User: The target is a ferredoxin from Alphaproteobacteria: MIEPFRRHIFVCTNKRDGRPACEDHGAKDALARMKEAVNALPPAEREGVRVSAAGCLGRCAQGPVAVAYPAGEWISYESAEELTRFAMDAIKPD

The starting antibody Fv, numbered sequentially along each chain, is: VH: QITLKESGPTLVKPTQTLTLTCSFSGFSLDTPGMRVGWIRQPPGKALEWLALIFWYDDKSHTTSLKTRLTISKDTSKNQVVLTMTNMDPVDTATYYCARLDSNFQQLKRGLDIWGQGTTVTVSS VL: ELVLTQPPSVSAAPGQKVTISCSGSSSDFEGLYISWYQQLPGTAPKLLIYDDDERPSGIPDRFSGSKSGTSATLGITGLQTGDEADYYCGTRDKPRRSFVFGGGTELTVL

Predicted complex (target, then binder):
């Protein structure tokens, strides 16, 4: 039985030939730094939280992008710091 | 309907401190990806970006004016405040606030909504 | 520091096409997201184009944007006298955490 995550954050790391995509804007580095910050949270705050690298999320032209579920909230972030703050905001209890 | 409006004095004397308020409606600056900026335009001259405040209360300022500018927000009042110290006649300009949005489903990267501007004259 | 360079002025007759260029000083120009702004006389700027080539709702399709190499271009077809304005390109300069405008281009419709 697979239990749903309380929060699931997808960070696009897609790469496309001949066109800019999320990887071309440093998404892999931003993801790594954001994961580090999430993993440093107390276990109670991390419970049910998943952070995933994703391929195409359908918005590569607006990259770098991330989305948080279940809220379905999107961001086009400009730095690892902004992505990390998005993740922290998304993780907050209801 | 999303709106922004600048308010503050229209005439200041040299050396005085200018305080401008951007009052907005139709969005929250606490929404992830939201930013509000200030831009000025001296008469007959190009647009010049001044400062930006982020939804997570981070800030940036144009390098040439960094020591003279302060930007802050009050999200409970839907306001952003710009303070500029030691005003000089060369600071005579129209001052605009504008929204820079990177969160909504459209994911726009531009100053998509502007106030109508307020003209500030610096004269003795 | 990123600098965006535009021609100071362009002109064309009603019904014609005009293009306005915006060139960048940074080697990373291709990775930037260029926006374009129209400023009619005595008014605030208005967003015409975002993300290089996207139009906000309400902007007619005779306004177009493109980007290639170190240059971006605003195109206006079916030129009207009401298009007479100043046009600015702009982008985020992420390393300096700033926003940069070009110097502006005055469009005259003759």
């Amino acid at each position: 039985m697979i239990e749903p995550f309380r929060r699931h954050i997808f960070v696009c790391t897609n790469k496309r030939d001949g066109r800019p995509a999320c990887e071309d804007h440093g998404a892999k580095d931003a993801l790594a730094r954001m994961k580090e910050a999430v993993n440093a949270l107390p276990p109670a705050e991390r419970e049910g939280v998943r952070v995933s690298a994703a391929g195409c999320l359908g918005r590569c032209a607006q990259g770098p992008v991330a989305v948080a579920y279940p809220a379905g909230e999107w961001i086009s972030y400009e730095s690892a710091e902004e992505l990390t703050r998005f993740a922290m905001d998304a993780i907050k209890p209801d | 309907q999303i709106t922004l409006k600048e308010s503050g004095p229209t005439l200041v004397k040299p050396t005085q401190t200018l305080t401008l308020t951007c009052s907005f409606s139709g969005f929250s600056l606490d929404t992830p990806g939201m930013r509000v900026g200030w831009i000025r335009q001296p008469p007959g001259k190009a647009l010049e970006w001044l400062a930006l405040i982020f939804w997570y209360d981070d800030k940036s300022h144009t390098t040439s004016l960094k020591t003279r500018l302060t930007i802050s927000k009050d999200t409970s009042k839907n306001q952003v405040v710009l303070t500029m110290t030691n005003m000089d006649p060369v600071d005579t300009a129209t001052y605009y606030c504008a929204r820079l949005d990177s969160n909504f489903q459209q994911l726009k990267r531009g100053l998509d909504i502007w106030g109508q501007g307020t003209t500030v004259t610096v004269s003795s | 520091e990123l600098v965006l360079t535009q021609p100071p002025s362009v002109s064309a007759a009603p019904g014609q096409k005009v293009t306005i260029s915006c060139s960048g000083s940074s080697s990373d120009f291709e990775g930037l997201y260029i926006s374009w702004y129209q400023q009619l006389p005595g008014t605030a700027p208005k967003l015409l184009i975002y993300d290089d080539d996207e139009r906000p709702s309400g902007i007619p399709d005779r306004f177009s944007g493109s980007k290639s190499g170190t240059s971006a271009t605003l195109g206006i077809t079916g030129l009207q006298t009401g298009d007479e304005a100043d046009y600015y390109c702009g982008t985020r300069d992420k390393p300096r955490r700033s926003f940069v405008f070009g110097g502006g281009t005055e469009l005259t419709v003759l």

Expert: All structures and binding outcomes discussed here are computed predictions, not measurements.

User: Heavy Pro32, in CDR-H1, rests against target Glu73, Phe86 and Asp89. Does P32D hurt binding?

Expert: Yes, it hurts predicted binding badly, and no reliable pose emerges. Aspartate probably suffers from bringing a negative charge close to acidic side chains and a hydrophobic ring. The starting design remains the incumbent, the best so far.

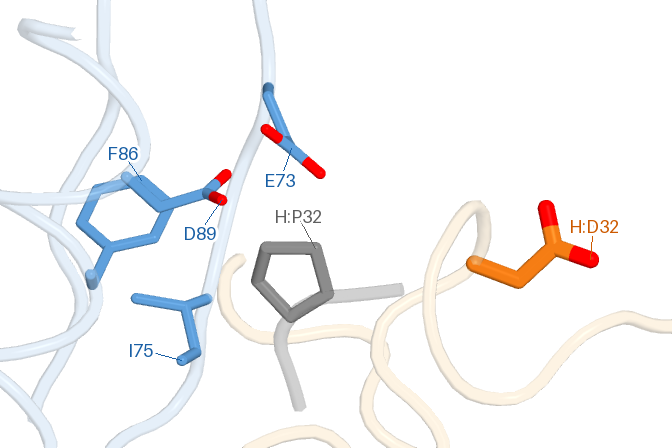
Heavy P32D is overlaid on the incumbent's pose, with the old side chain gray, the new one orange, and target Glu73, Ile75, Phe86 and Asp89 blue. Here and below, any dashes link polar atoms that lie close in one sampled model; the text follows the consensus of the predictions, so the two can differ.

User: Heavy Trp55, in CDR-H2, lies against target Ile75, Glu82, Arg85 and Phe86, and hydrogen-bonds to Glu82. Is binding diminished in the W55K variant?

Expert: Yes, predicted binding is greatly diminished, leaving the binder's placement uncertain. Lysine could pair with glutamate, but presumably cannot replace the broad indole surface.

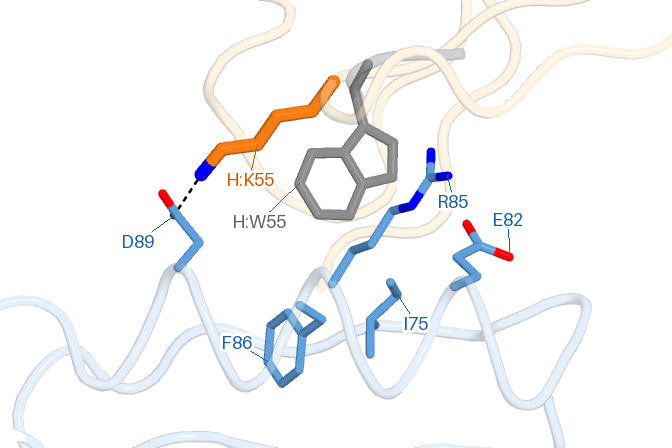
Heavy W55K is shown with target Ile75, Glu82, Arg85, Phe86 and Asp89.

User: Heavy Ser102, in CDR-H3, touches target Ser76 and hydrogen-bonds to its backbone through both main chain and side chain. Light Asp51, in CDR-L2, grazes target Gln62. Is binding better with heavy S102G and light D51G?

Expert: No, it is predicted to be much worse, with no dependable pose. The glycines remove the serine hydroxyl and may loosen both loops, but their effects cannot be separated.

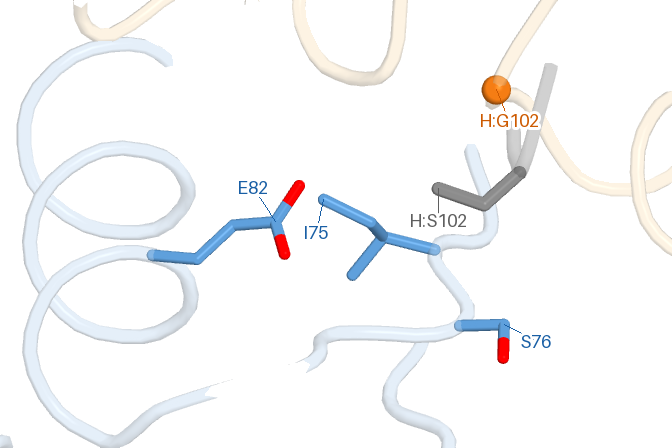
Heavy S102G is shown with target Ile75, Ser76 and Glu82.

User: In CDR-H3, heavy Asn103 hydrogen-bonds to target Glu73 and the Trp74 backbone, while heavy Gln105 has no consistent partner. Heavy Arg109 leans on target Gln62 and hydrogen-bonds to Ser76 and the Gln62 and Gly63 backbones. Do N103Y, Q105T and R109L together do anything to binding?

Expert: Yes, they weaken it in the prediction, and the new contacts are unresolved. Leucine's side chain cannot make arginine's hydrogen bonds, which may contribute.

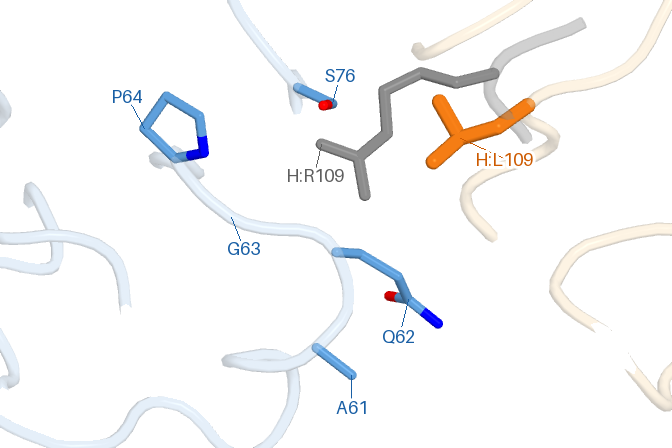
Heavy R109L is shown with target Gln62, Gly63 and Ser76.

User: Heavy Gly33, in CDR-H1, brushes target Ile75 and Glu82; light Arg97, in CDR-L3, makes no lasting contact. Should I expect heavy G33V with light R97K to boost binding?

Expert: No, expect a steep decline, without a settled pose. Valine may crowd the interface or distort a turn that needs glycine, though the light substitution could also matter.

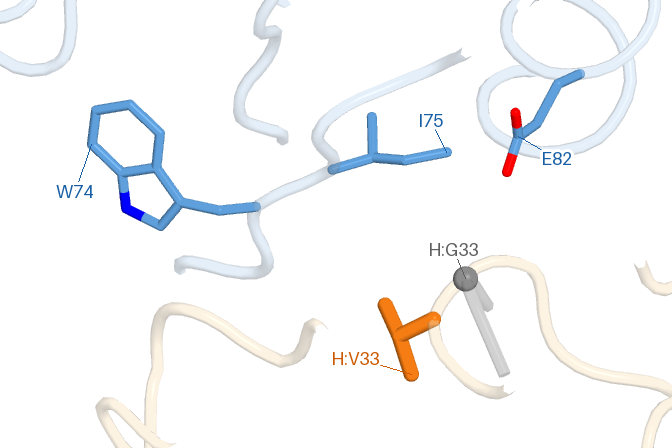
Heavy G33V is shown with target Trp74, Ile75 and Glu82.

User: Heavy Asp58, in CDR-H2, sits near the similarly charged target Glu81. Light Tyr33, in CDR-L1, lies against target His25 and hydrogen-bonds to it and the Gly63 backbone. Which binds more tightly, the variant with heavy D58G and light Y33F, or the incumbent?

Expert: The incumbent, by a wide predicted margin; the variant cannot be placed reliably. Any relief of charge repulsion seems outweighed, perhaps by a looser CDR-H2, but this pair does not isolate the cause.

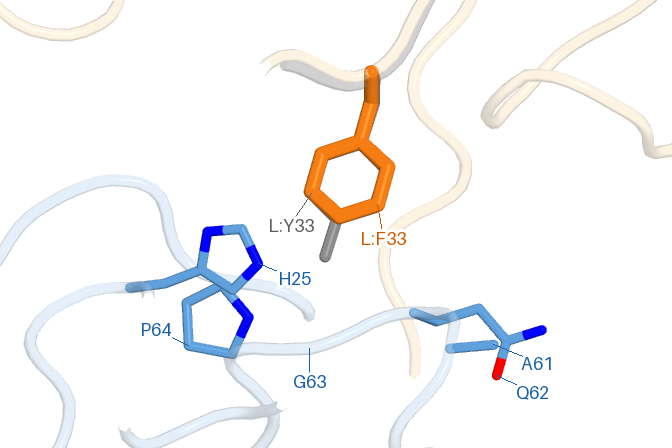
Light Y33F is overlaid on the incumbent's pose beside target His25, Gln62 and Gly63.

User: Heavy Tyr56, in CDR-H2, covers target Glu81, Glu82 and Arg85. In CDR-H3, heavy Phe104 has no stable contact, and heavy Arg109 engages target Gln62, Gly63 and Ser76. Do Y56F, F104G and R109H hurt binding?

Expert: No, they are predicted to help, and this variant becomes the incumbent. Heavy Phe56 keeps tyrosine's packing, and heavy Gly104 gains a main-chain hydrogen bond with the target Trp74 backbone. Heavy His109 still touches target Gln62 and bonds to Ser76, but loses arginine's backbone bonds.

Nearby, heavy Phe54 replaces heavy Arg35 in packing against target Glu78, and heavy Ser102 loses its side-chain bond. Glycine may let CDR-H3 align with the target strand, although no single substitution can be credited.

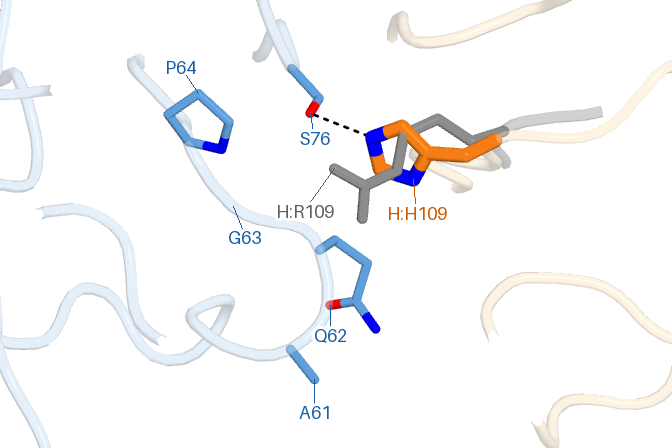
Heavy R109H is shown with target Gln62, Gly63 and Ser76.

User: Heavy Phe56 now lies across target Glu81, Glu82 and Arg85. Is binding diminished in the F56L variant?

Expert: Yes, sharply diminished in the prediction, with no trustworthy pose. Hydrophobicity alone seems insufficient; a flat ring probably fits these long helical side chains better than branched leucine does.

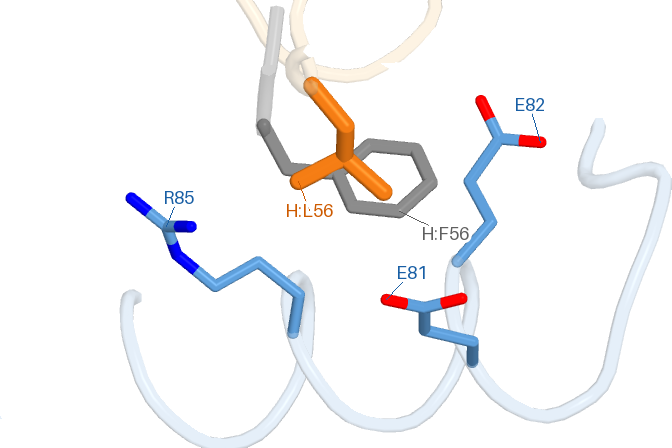
Heavy F56L is shown with target Glu81, Glu82 and Arg85.

User: Heavy Trp55 still contacts target Ile75, Glu82, Arg85 and Phe86, and light Lys94, in CDR-L3, touches target Glu78. Is binding better with heavy W55K and light K94Y?

Expert: No, modelled binding is far worse, and the pose is uncertain. Losing the indole is probably explanation enough, since W55K was damaging alone.

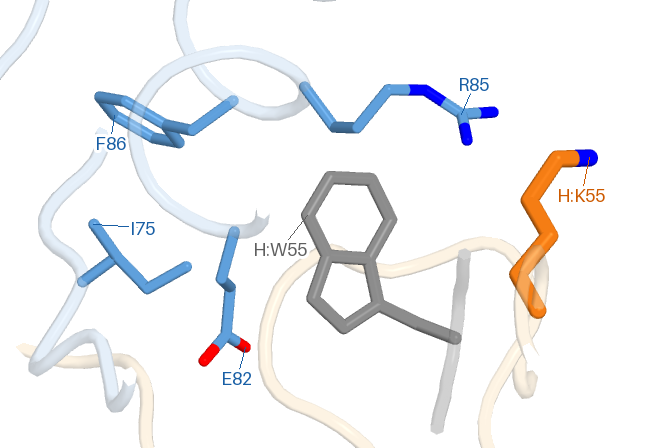
Heavy W55K is overlaid on the incumbent's pose beside target Ile75, Glu82, Arg85 and Phe86.

User: Heavy His109 contacts target Gln62 and Ser76. Light Tyr33 nestles against target His25, Gln62 and Gly63, with its hydrogen bonds intact. Do heavy H109Q and light Y33I do anything to binding?

Expert: Yes, they weaken predicted binding. Heavy Gln109 keeps the bond to target Ser76 but loses the Gln62 packing, while light Ile33 touches target Ala61 and Gln62 without hydrogen bonds. Heavy Pro32 also leaves target Phe86. New polar contacts, from heavy Arg35 to target Ser76 and Glu78 and from light Asp51 to target Gln62, apparently cannot make up for the lost rings.

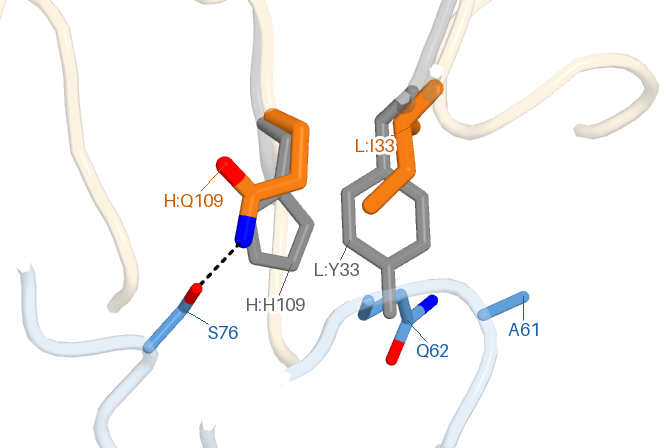
Light Y33I and heavy H109Q are shown with target Ala61, Gln62 and Ser76, with the incumbent overlaid on the new pose.

User: Heavy Arg35, in CDR-H1, forms a salt bridge with target Glu82, and heavy Gly104 bonds to the target Trp74 backbone. Light Arg92, in CDR-L3, packs and pairs with target Glu78. Should I expect heavy R35K, heavy G104A and light R92Y to boost binding?

Expert: No, expect a large decline, with no clear pose. Disrupted charge pairing or a more constrained CDR-H3 could each be responsible.

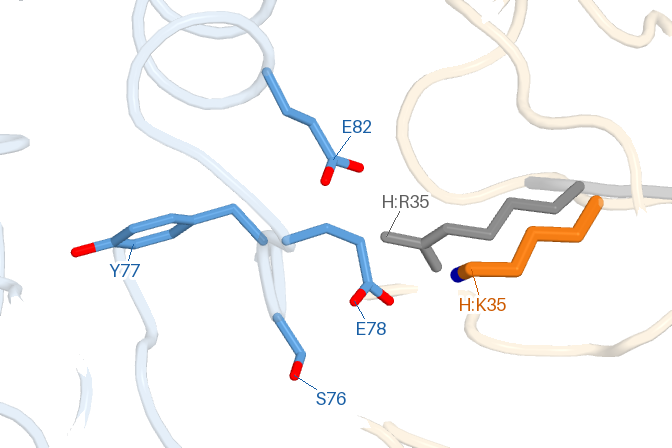
Heavy R35K is shown with target Ser76, Tyr77, Glu78 and Glu82.

User: Heavy F56N replaces the ring lying on target Glu81, Glu82 and Arg85. Which binds more tightly, this variant or the incumbent?

Expert: The incumbent is predicted to bind far more tightly. The variant's contacts are unresolved, but a short amide likely covers too little of the helix.

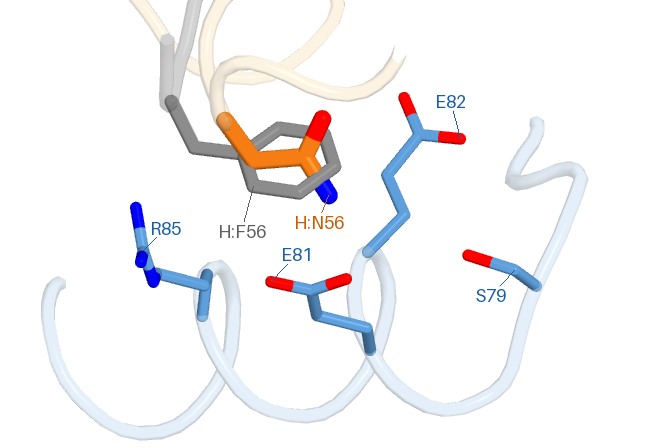
Heavy F56N is shown with target Ser79, Glu81, Glu82 and Arg85.

User: Heavy Pro32 touches target Phe86, heavy Trp55 spans target Ile75 and the neighbouring helix, and light Arg92 pairs with target Glu78. Do heavy P32L, heavy W55V and light R92Y hurt binding?

Expert: Yes, they hurt computed binding severely, and no convincing pose remains. Losing tryptophan is a plausible cause, though a salt bridge and proline's rigidity go with it.

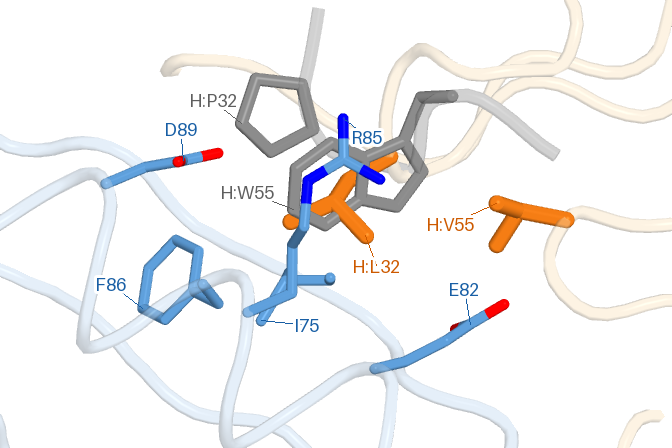
Heavy P32L and W55V are shown with target Ile75, Glu82, Arg85, Phe86 and Asp89.

User: Heavy Asp58 is near target Glu81, and heavy Ser102 sits against target Ser76, bonded backbone to backbone. Is binding diminished with D58T and S102K?

Expert: Yes, predicted binding is greatly diminished, with no reliable placement. Lysine may be too long to fit beside the strand, or aspartate may support the shape of CDR-H2.

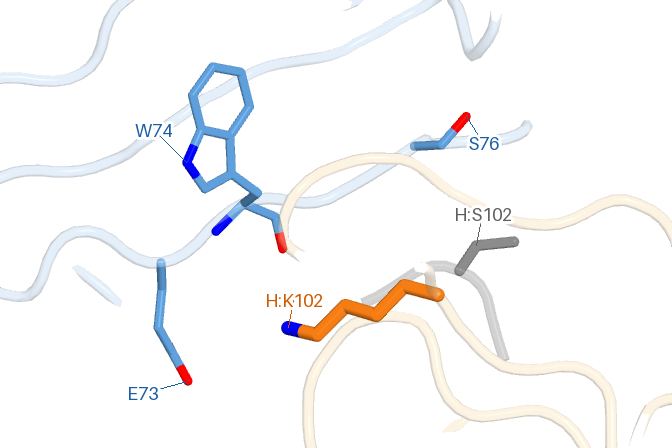
Heavy S102K is overlaid on the incumbent's pose beside target Glu73, Trp74 and Ser76.

User: Light Tyr33 touches target His25, Gln62 and Gly63, hydrogen-bonding to His25 and the Gly63 backbone. Is binding better with Y33F alone?

Expert: No, it is predicted to be about the same, so tyrosine stays. Light Phe33 rests on target Ala61 and Gln62 without those bonds, suggesting that the hydroxyl is dispensable. That casts suspicion on heavy D58G in the earlier pairing, although the incumbent has since changed.

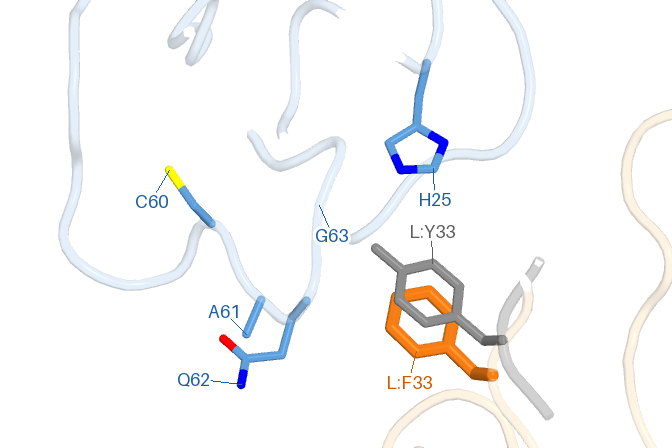
Light Y33F is shown with target His25, Ala61, Gln62 and Gly63.

User: Light Gly31, in CDR-L1, only skims target His25. Does G31L do anything to binding at all?

Expert: Yes, it strengthens predicted binding and joins the incumbent. Light Leu31 reaches target Pro20, Asp24 and His25, probably burying surface that glycine leaves uncovered.

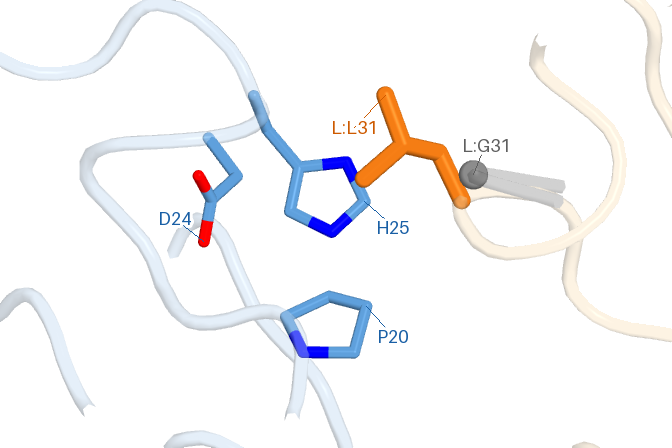
Light G31L is shown with target Pro20, Asp24 and His25.

User: Heavy Phe56 still covers target Glu81, Glu82 and Arg85. Should I expect F56S to boost binding?

Expert: No, expect a decline. Heavy Ser56 touches target Arg85 and bonds to it through its own backbone, but loses both glutamates. Heavy Arg35 gains a bond to the target Ser76 backbone, apparently too little to offset the missing ring.

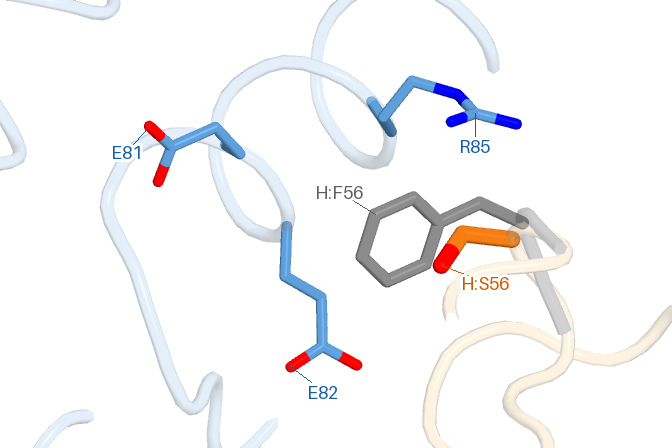
Heavy F56S is shown with target Glu81, Glu82 and Arg85.

User: Heavy Ser102 packs and shares a backbone bond with target Ser76, while heavy Asn103 now only grazes target Glu73 and Trp74. Which binds more tightly, the variant with S102N and N103G, or the incumbent?

Expert: The variant does in the prediction, so it becomes the incumbent. Heavy Asn102 preserves serine's contacts, heavy Gly103 brushes target Trp74 and Ile75, and heavy Gln105 gains a hydrogen bond to the target Gly72 backbone. The loop may settle more easily along the strand, but neither substitution is isolated.

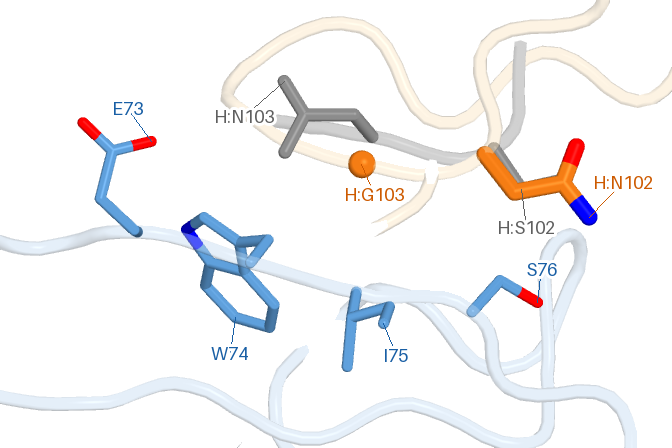
Heavy S102N and N103G are shown with target Glu73, Trp74, Ile75 and Ser76.

User: Which design is best overall?

Expert: The one carrying heavy Y56F, S102N, N103G, F104G and R109H with light G31L. It has a confidently modelled interface and is predicted to bind far better than the starting design.

Its sequence is: VH: QITLKESGPTLVKPTQTLTLTCSFSGFSLDTPGMRVGWIRQPPGKALEWLALIFWFDDKSHTTSLKTRLTISKDTSKNQVVLTMTNMDPVDTATYYCARLDNGGQQLKHGLDIWGQGTTVTVSS VL: ELVLTQPPSVSAAPGQKVTISCSGSSSDFELLYISWYQQLPGTAPKLLIYDDDERPSGIPDRFSGSKSGTSATLGITGLQTGDEADYYCGTRDKPRRSFVFGGGTELTVL

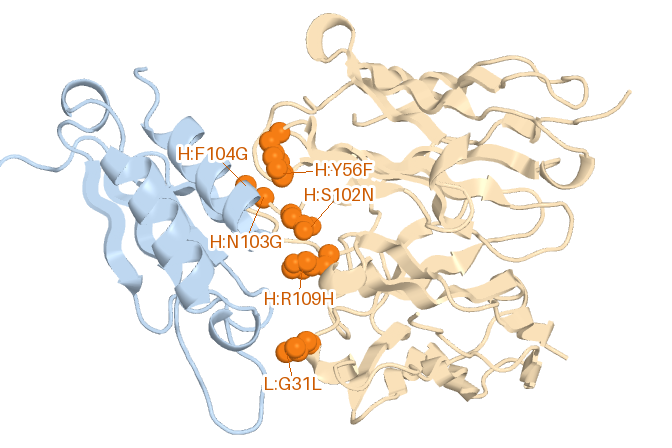
The final complex shows the target in pale blue and the binder in pale orange, with side chains that differ from the start as orange spheres.

User: What does this target want from a binder?

Expert: The predictions favor aromatic cover for the target helix around Glu82 and Arg85, with tryptophan at heavy 55 and a ring at heavy 56. Alongside, heavy Arg35 and light Arg92 supply positive partners for target Glu82 and Glu78.

Along the target strand from Gly72 to Ser76, they favor hydrogen bonds to the backbone, made by heavy Asn102, Gly104 and Gln105 in a loop that also has glycine at 103. Heavy Leu107 adds hydrophobic packing against target Val65, Trp74 and Ile75, and heavy His109 bonds to target Ser76. Near target Pro20 and His25, leucine is favored over glycine at light 31, while light 33 accepts tyrosine or phenylalanine.

The clearest things to avoid are aspartate at heavy 32, lysine at heavy 55 and nonaromatic residues at heavy 56. Enlarging heavy Gly33, replacing heavy Asp58 despite its acidic neighbour, and removing the salt-bridging arginines also look unfavorable, though that evidence comes only from combined substitutions.